# Shaping an antibody against a Bacteroidota sorting-domain protein

The surface this antibody Fv covers is made mostly of loops and mixes small polar residues, ring side chains and an aspartate. It belongs to a secretion system C-terminal sorting domain-containing protein from Bacteroidota.

Target: MLRFGTEIVNFIQNNNIMKQKLLFLFFLISSFVFSQTTHQYPWNMQSTNQTINIEIGDTVVWTWGSGTHNLISTGGVESFDSGYHGTGHVFSHTFNLVGSTTFTCSPHASMYGVVNVTDPLSVNDYNIIQLDVYPNPAFDIVNIKLNTLNEDADLEIYNMLGKVVMKKSYDLNAESLSIDISEFATGVYILKVSNSESTSYKRFIKK

Starting design: VH: DVQLQESGPSLVKPSQTLSLTCSVTGDSLTSDDFSWIRKFPGNRLEYMGFVAEDGTNVYNPSLKSRISITRDTSKNQYYLDLNSVTTEDTATYYCANNFLQYWGQGTLVTVSA VL: DIVLTQSPATLSVTPGNSVSLSCRASQSISDNLHWYQQKSHESPRLLIKYASTRLSGIPSRFSGSGSGTDFTLSINSVETEDFGMYFCQQSRRMPFTFGGGTKLEIK

This is the structural model for those sequences.
């Protein structure tokens, strides 16, 4: 009775593996359901150029110092308006949109700031290499166009065997780059452009 | 306890400047914002503006070209100047803290020739 | 400017009865609405701040309600000392503005 056929043992083992995979999936889901953070700031005549950097879903809580103030958004991705309140008032706003929102106390020009909201699960578009190659197919020359970058980039061209057939550095000051491929064999090539933060690939055909 | 009292002339001629004083006791002008409000004949109230604790001003835009609210923290007094008055400026003038919990008794100012 | 419309303009009531006074804003002011009483020859007296918060020393027969654009001041069992003018005032935007008032008078 304690010895089962191979299929029964495999069934028991497969169910345990499935339970482990399900538990691991629940753990991964739980790891992504993080608590939102609350950020505390004063709101008074010394709140000049108040720069607040938070993550999406976080809440900012402002507490009034002395005097009469409002807190009203003046531009950007979110909108809020506390109305006028006196000392000790607490106003909060939960930020759900990536981007910046400026704010001010309407009667007190020295009181202003900005809330910058980022999403830690997204890639920074400024640092993403956006790469284009033309013409494709190409004959003797391929032109490479990049977005504006914040650092130099490395260019490598691979043939279909994975061999590097060209290396070149891209200078931040260059507007475009032309590469002479007249001596490349006819075929498919992969262009890799990389810097310290990202890598982009583009396929082109040499004829 | 905070107490406010208006003082100044009860009669002003058209085109002159209406000038009022509010004397504050029981609190400092540097620890709150202070306001002027007026009540016209017929029970219409108008918020005129306030002087902030740091001495800066906020005025009703309808009065901005004519109004000045100033203060003297050493005397714990603040002031209303309303330039170029007309008979339509006849009202009872009140001083108050900015959340309008403490009010002066009010002073009637008549503008007539 | 945010216009506050109070109704009725005059409300006649027998002492002991309950009344409701209305204030309607021309745009949403959230809860930034305050109620005042002014009796003859007296200064205005703040009763309710931020729609529903009664100030210390104000009798419990006074209560406020509403948000957005529609606000109500309720007086349960009106007493003879309650007769006079009632004003609403908004603090959402400068300039602060007042309603035209409701006169509460004895029937």
């Amino acid at each position: 009775m304690l010895r089962f056929g191979t299929e029964i043992v495999n069934f028991i083992q497969n169910n345990n593996i499935m339970k482990q995979k399900l538990l691991f999936l629940f753990f991964l889901i739980s790891s992504f359901v993080f608590s939102q953070t609350t950020h505390q700031y004063p709101w008074n005549m010394q709140s000049t150029n108040q720069t607040i950097n938070i993550e999406i879903g976080d809440t900012v809580v402002w507490t009034w110092g002395s005097g009469t103030h409002n807190l009203i958004s003046t531009g950007g991705v979110e909108s809020f308006d506390s109305g006028y309140h006196g000392t000790g008032h607490v106003f909060s706003h939960t930020f759900n949109l990536v981007g910046s929102t400026t704010f001010t106390c309407s009667p007190h020009a020295s009181m202003y700031g900005v809330v910058n909201v980022t999403d830690p699960l997204s890639v920074n578009d400024y640092n993403i290499i956006q790469l284009d190659v033309y013409p494709n197919p190409a004959f003797d020359i391929v032109n490479i166009k990049l977005n504006t970058l914040n650092e130099d980039a490395d260019l490598e061209i691979y043939n279909m065997l994975g061999k590097v057939v060209m290396k070149k550095s891209y200078d931040l000051n260059a507007e475009s780059l032309s590469i002479d491929i007249s001596e490349f064999a006819t075929g498919v090539y992969i262009l890799k452009v990389s810097n310290s933060e990202s890598t982009s690939y583009k396929r082109f055909i040499k004829k | 306890d905070v107490q406010l009292q208006e003082s100044g002339p009860s009669l002003v001629k058209p085109s002159q400047t209406l000038s009022l004083t509010c004397s504050v006791t029981g609190d400092s002008l540097t620890s709150d914002d202070f306001s002027w409000i007026r009540k016209f004949p017929g029970n219409r109230l108008e918020y005129m503006g306030f002087v902030a604790e740091d001495g800066t001003n906020v005025y009703n835009p309808s009065l901005k070209s004519r109004i000045s609210i100033t203060r003297d923290t050493s005397k714990n007094q603040y002031y209303l100047d309303l330039n170029s008055v007309t008979t339509e400026d006849t009202a009872t003038y009140y001083c108050a803290n900015n959340f309008l919990q403490y009010w002066g008794q009010g002073t009637l100012v008549t503008v007539s020739a | 400017d945010i216009v506050l419309t109070q109704s009725p303009a005059t409300l006649s009531v027998t002492p002991g009865n309950s009344v409701s006074l209305s204030c309607r804003a021309s745009q949403s002011i959230s809860d930034n609405l305050h109620w005042y009483q002014q009796k003859s020859h007296e200064s205005p007296r703040l009763l309710i701040k931020y729609a529903s918060t009664r100030l210390s020393g104000i009798p419990s027969r006074f209560s406020g309600s509403g948000s957005g654009t529609d606000f109500t001041l309720s007086i349960n069992s009106v007493e003879t000392e309650d007769f006079g003018m009632y004003f609403c005032q908004q603090s959402r935007r400068m300039p602060f503005t007042f309603g035209g008032g409701t006169k509460l008078e004895i029937k």

All structures and outcomes here are computed, not measured. Numbering is sequential along each chain. Antibody residues are marked VH or VL, and unmarked residues are the target's. Each step modifies the incumbent, the best design so far, and only improvements carry forward.

## Step 1

Do VH aspartate 33 to glutamate and asparagine 98 to phenylalanine help or hinder binding? Both originals hydrogen-bond to Thr68.

Prediction: They hinder. VH Glu33 preserves its contacts, while VH Phe98 trades its hydrogen bond for packing against Thr68 and Tyr84, possibly a poor exchange.

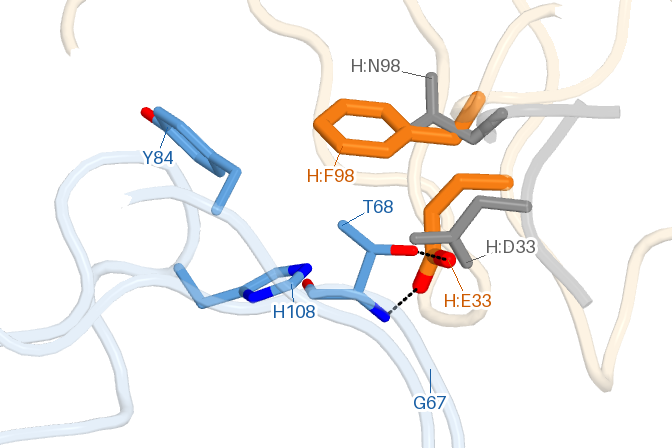
VH Glu33 and Phe98 near Thr68 and Tyr84, with old side chains gray, new ones orange and target residues blue. The close-ups each come from a single predicted structure, whose polar contacts are dashed; the discussion ignores those that don't recur across predictions.

## Step 2

Is affinity gained or lost with VL tyrosine 50 to leucine and serine 91 to glutamate? Both originals hydrogen-bond to Tyr84's backbone, the tyrosine also to His85.

Prediction: Affinity is lost. VL Glu91 keeps its backbone bond, but VL Leu50 only rests against His85, and VL Arg92 loses its salt bridge to Asp81. The missing polar contacts probably matter.

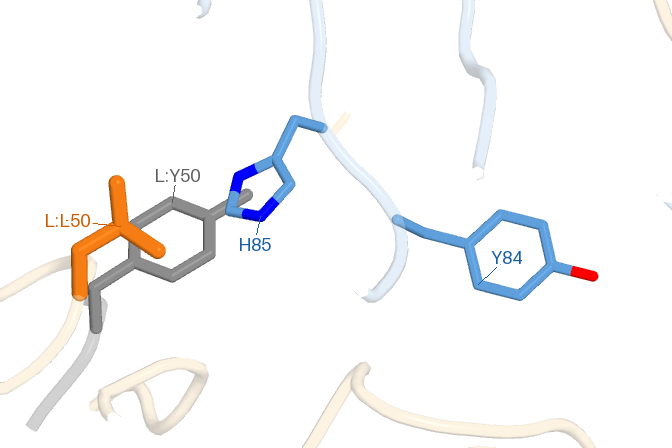
VL Leu50 near Tyr84 and His85.

## Step 3

What is the likely effect of VH glutamate 53 to leucine, VH asparagine 57 to glycine and VL arginine 92 to lysine? The glutamate hydrogen-bonds to Ser66, the asparagine has no stable contact, and the arginine pairs with Asp81.

Prediction: Likely a gain in binding, giving a new incumbent. VH Leu53 lies against Ser66, VL Lys92 preserves the salt bridge, and VH Asp32 gains a hydrogen bond to Thr87, though VH Asn98 loses its own to Thr68. No single change can take credit.

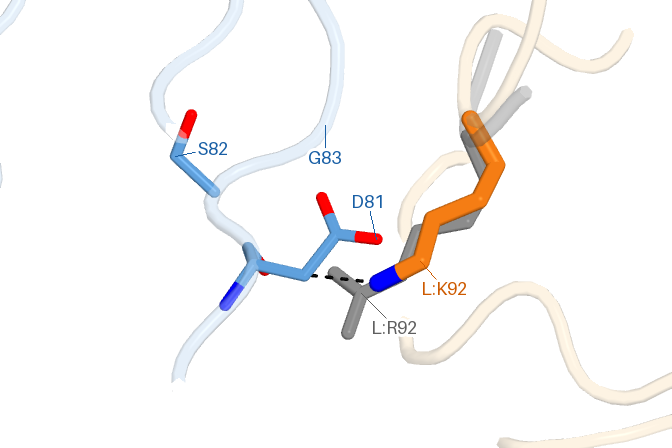
VL Lys92 near Asp81.

## Step 4

Are VL lysine 92 to alanine and phenylalanine 96 to leucine a help or a hindrance? The originals contact Asp81 and Tyr84, respectively.

Prediction: A large hindrance. No reliable binding arrangement emerges, perhaps because a charge and an aromatic ring disappear together.

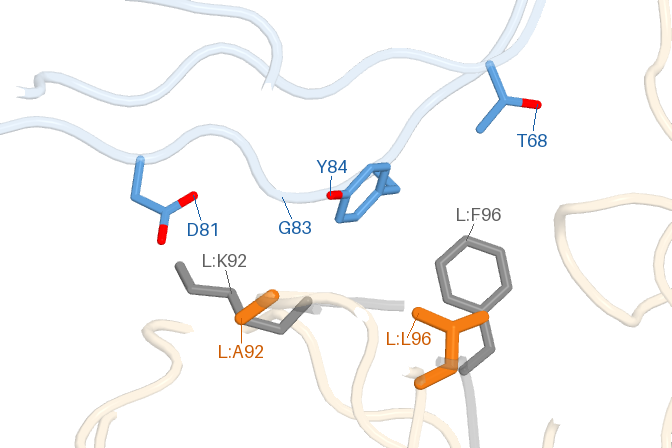
VL Ala92 and Leu96 with Asp81 and Tyr84.

## Step 5

Does affinity rise or fall with VH phenylalanine 34 to tryptophan and phenylalanine 99 to leucine? The first has no lasting contact; the second meets Thr68, Tyr84 and His85.

Prediction: It rises, and both changes stay. VH Leu99 touches Thr68 and His85. VH Phe50 shifts from Thr68 to Pro107, VH Leu53 reaches Met45, and VH Asp32 replaces VH Asp33 in bonding to Thr68, suggesting a broadly resettled interface.

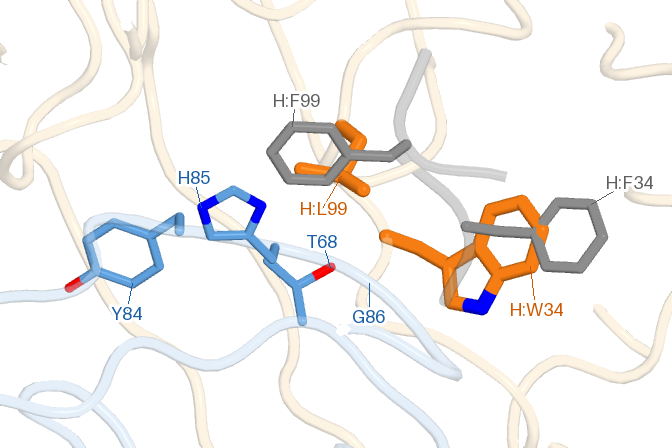
VH Leu99 and Trp34 with Thr68, Tyr84 and His85.

## Step 6

What follows from VH aspartate 32 to glycine, valine 58 to histidine and glutamine 101 to glutamate? The aspartate bonds to Thr68, the valine touches Pro107, and the glutamine lacks stable contact.

Prediction: Likely a loss in binding. VH His58 adds a hydrogen bond to Pro107's backbone, but VH Gly32 merely grazes Gly67. Losing the Thr68 bond may outweigh the addition.

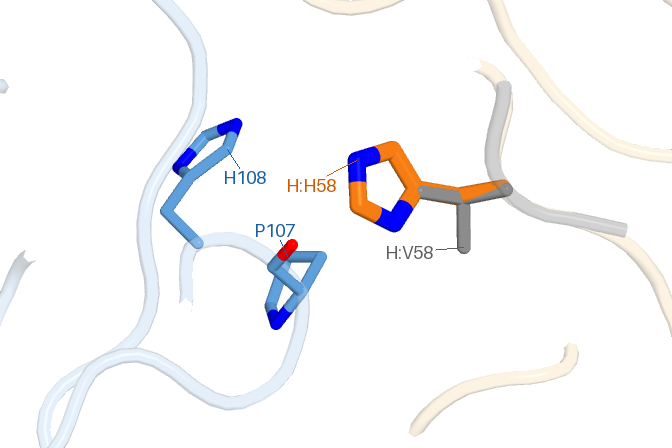
VH His58 near Pro107 and His108.

## Step 7

What is the verdict on VL asparagine 32 to arginine, tyrosine 50 to phenylalanine, lysine 92 to serine and arginine 93 to asparagine? The first brushes Ser82 through His85, the second bonds to Tyr84 and His85, and the others engage Asp81.

Prediction: A major hindrance, leaving no trustworthy pose. Removing a hydroxyl and both positive charges beside Asp81 is a plausible cause.

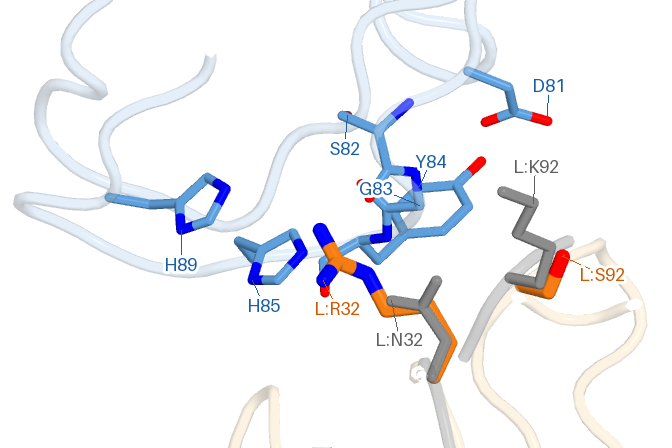
VL Ser92 and Arg32, overlaid on the incumbent's pose, with Asp81 through His85.

## Step 8

Is affinity gained or lost with VH leucine 53 to phenylalanine and leucine 99 to glutamate, plus VL serine 91 to aspartate and lysine 92 to tryptophan? Their current partners include Met45, His85, Tyr84 and Asp81, respectively.

Prediction: Much affinity is lost. The complex cannot be modelled confidently, so crowding by the larger rings and burial of the new charges are only guesses.

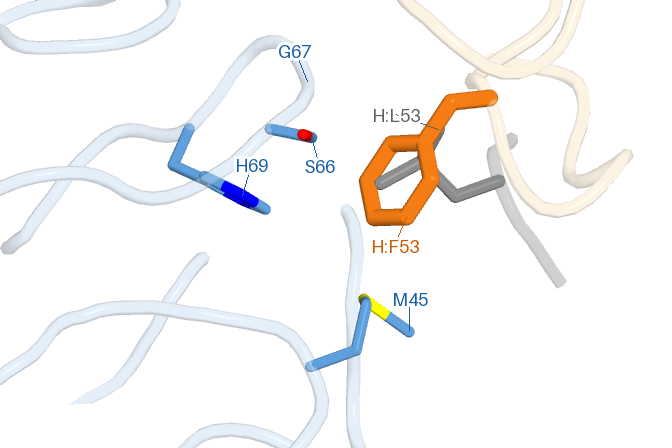
VH Phe53 with Met45, Ser66 and Gly67.

## Step 9

What is the likely effect of VH aspartate 33 to glutamate, alanine 52 to serine and valine 58 to histidine, plus VL leucine 55 to glutamate? The first two skim His108, the valine meets Pro107, and the leucine has no regular partner.

Prediction: Likely a gain, making this the incumbent. VH Glu33 and Ser52 hydrogen-bond to His108, while VH Glu33 and His58 bond to the backbones of Thr68 and Pro107, respectively. This network may outweigh VH Asp32's lost bond to Thr68. Two of these changes appeared in losing steps, so their company seems to matter.

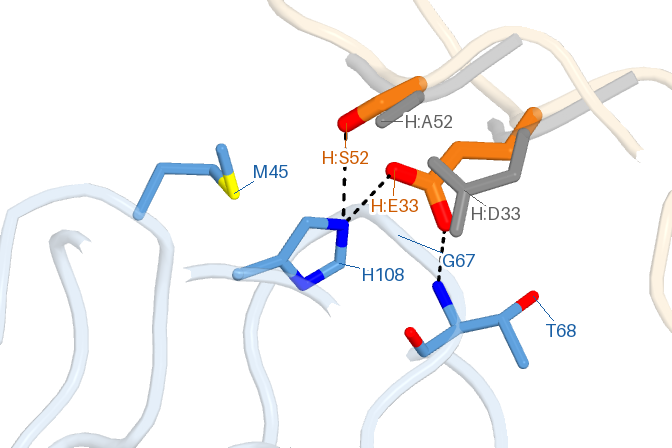
VH Glu33 and Ser52 near Thr68 and His108.

## Step 10

Does VH leucine 99 to phenylalanine, with VL tyrosine 50 to phenylalanine and phenylalanine 96 to tyrosine, help or hinder? All three originals now contact Tyr84.

Prediction: It hinders greatly. VL Tyr96 still meets Tyr84, but VH Phe99 and VL Phe50 touch only His85. Lost packing and the missing hydroxyl bond to Tyr84's backbone may both contribute.

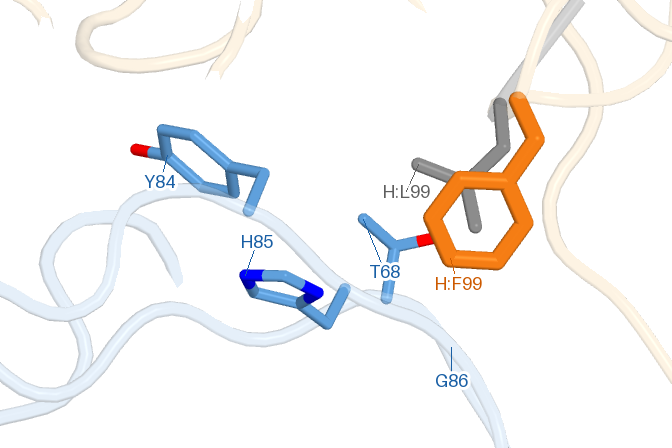
VH Phe99 with Thr68, Tyr84 and His85.

## Step 11

Does affinity rise or fall with VH serine 31 to lysine, plus VL lysine 92 to glycine and phenylalanine 96 to leucine? The serine grazes Ser66; the others hold Asp81 and Tyr84.

Prediction: It falls. VL Gly92 only brushes the target, and neither VH Lys31 nor VL Leu96 keeps contact, probably loosening the hold around Asp81 and Tyr84.

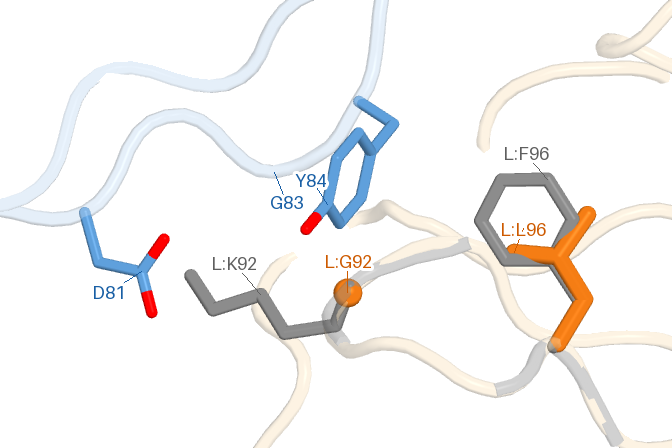
VL Gly92 and Leu96 with Asp81 and Tyr84.

## Step 12

What follows from VH phenylalanine 50 to proline, leucine 53 to alanine, asparagine 98 to aspartate and leucine 99 to alanine? Their packing partners include Pro107, Met45, Thr68 and Tyr84, respectively.

Prediction: Likely a large loss in binding, with no dependable placement of the antibody. Stripping away so much hydrophobic surface could explain it.

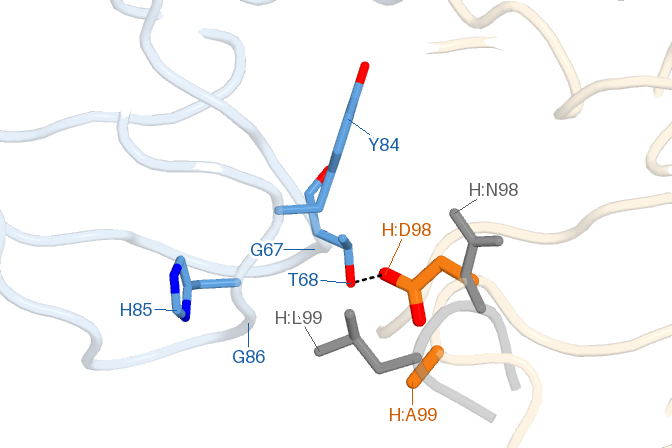
VH Ala99 and Asp98 with Thr68, Tyr84 and His85.

## Step 13

Are VH serine 31 to aspartate and VL phenylalanine 96 to glycine a help or a hindrance? The serine skims Ser66, and the ring rests against Tyr84.

Prediction: A severe hindrance. Neither replacement maintains contact, and glycine probably leaves a gap beside Tyr84.

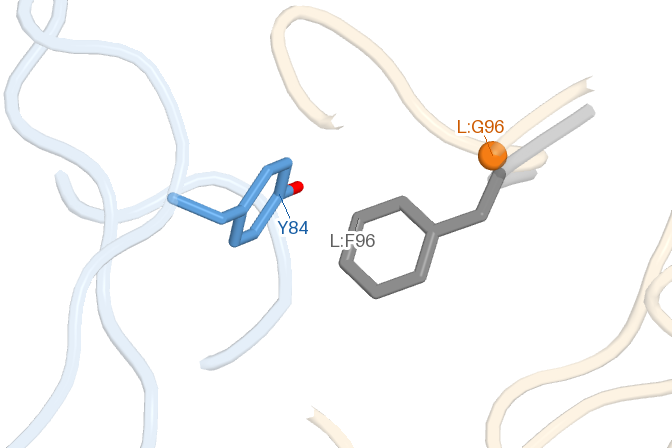
VL Gly96 with Tyr84.

## Step 14

Is affinity gained or lost with VL tyrosine 50 to tryptophan and methionine 94 to proline? The tyrosine bonds to Tyr84's backbone and touches His85; the methionine lies against Tyr84.

Prediction: Affinity drops sharply. Both packing contacts survive, but the hydrogen bond disappears. That loss may be responsible, as may proline's constraint on its loop.

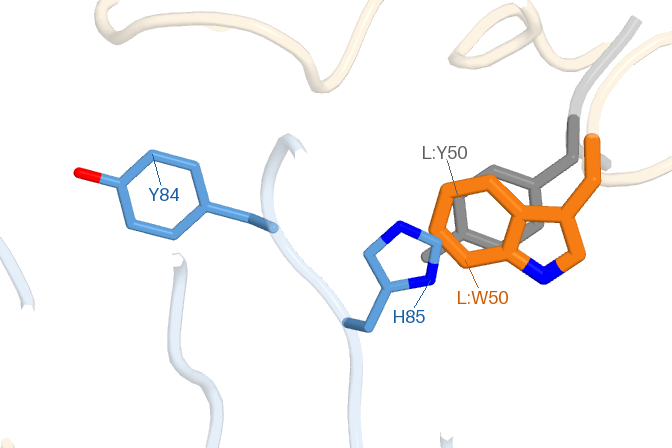
VL Trp50 near Tyr84 and His85.

## What does this target want from a binder?

The best design combines steps 3, 5 and 9. It is predicted to bind far better than the starting design, through a confidently modelled interface.

Final design: VH: DVQLQESGPSLVKPSQTLSLTCSVTGDSLTSDEWSWIRKFPGNRLEYMGFVSLDGTGHYNPSLKSRISITRDTSKNQYYLDLNSVTTEDTATYYCANNLLQYWGQGTLVTVSA VL: DIVLTQSPATLSVTPGNSVSLSCRASQSISDNLHWYQQKSHESPRLLIKYASTRESGIPSRFSGSGSGTDFTLSINSVETEDFGMYFCQQSKRMPFTFGGGTKLEIK

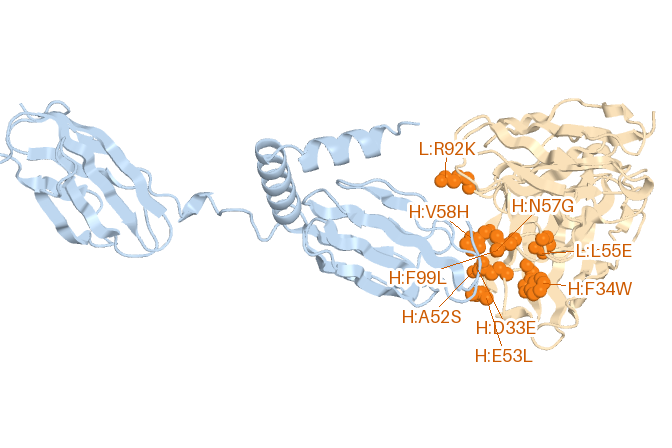
The final complex, with the target pale blue, the binder pale orange and changed side chains as orange spheres.

On VL, the predictions favor surrounding the target's Tyr84: a hydroxyl from VL Tyr50, a backbone bond from VL Ser91, and hydrophobic packing from VL Met94 and Phe96. Beside Asp81, they favor positive side chains, VL Lys92 and Arg93.

On VH, they favor hydrophobic residues at 50, 53 and 99, facing Pro107, Met45 and the Thr68–Tyr84–His85 patch, with VH Asn98 against Thr68. Hydrogen-bonding side chains at VH 33, 52 and 58 suit His108 and the nearby target backbone.

They disfavor replacing VL Tyr50, shrinking VL Phe96, removing the positive charge at VL 92, and placing acids at VL 91, VH 98 or VH 99. Every step combines changes, so each of these preferences remains an inference.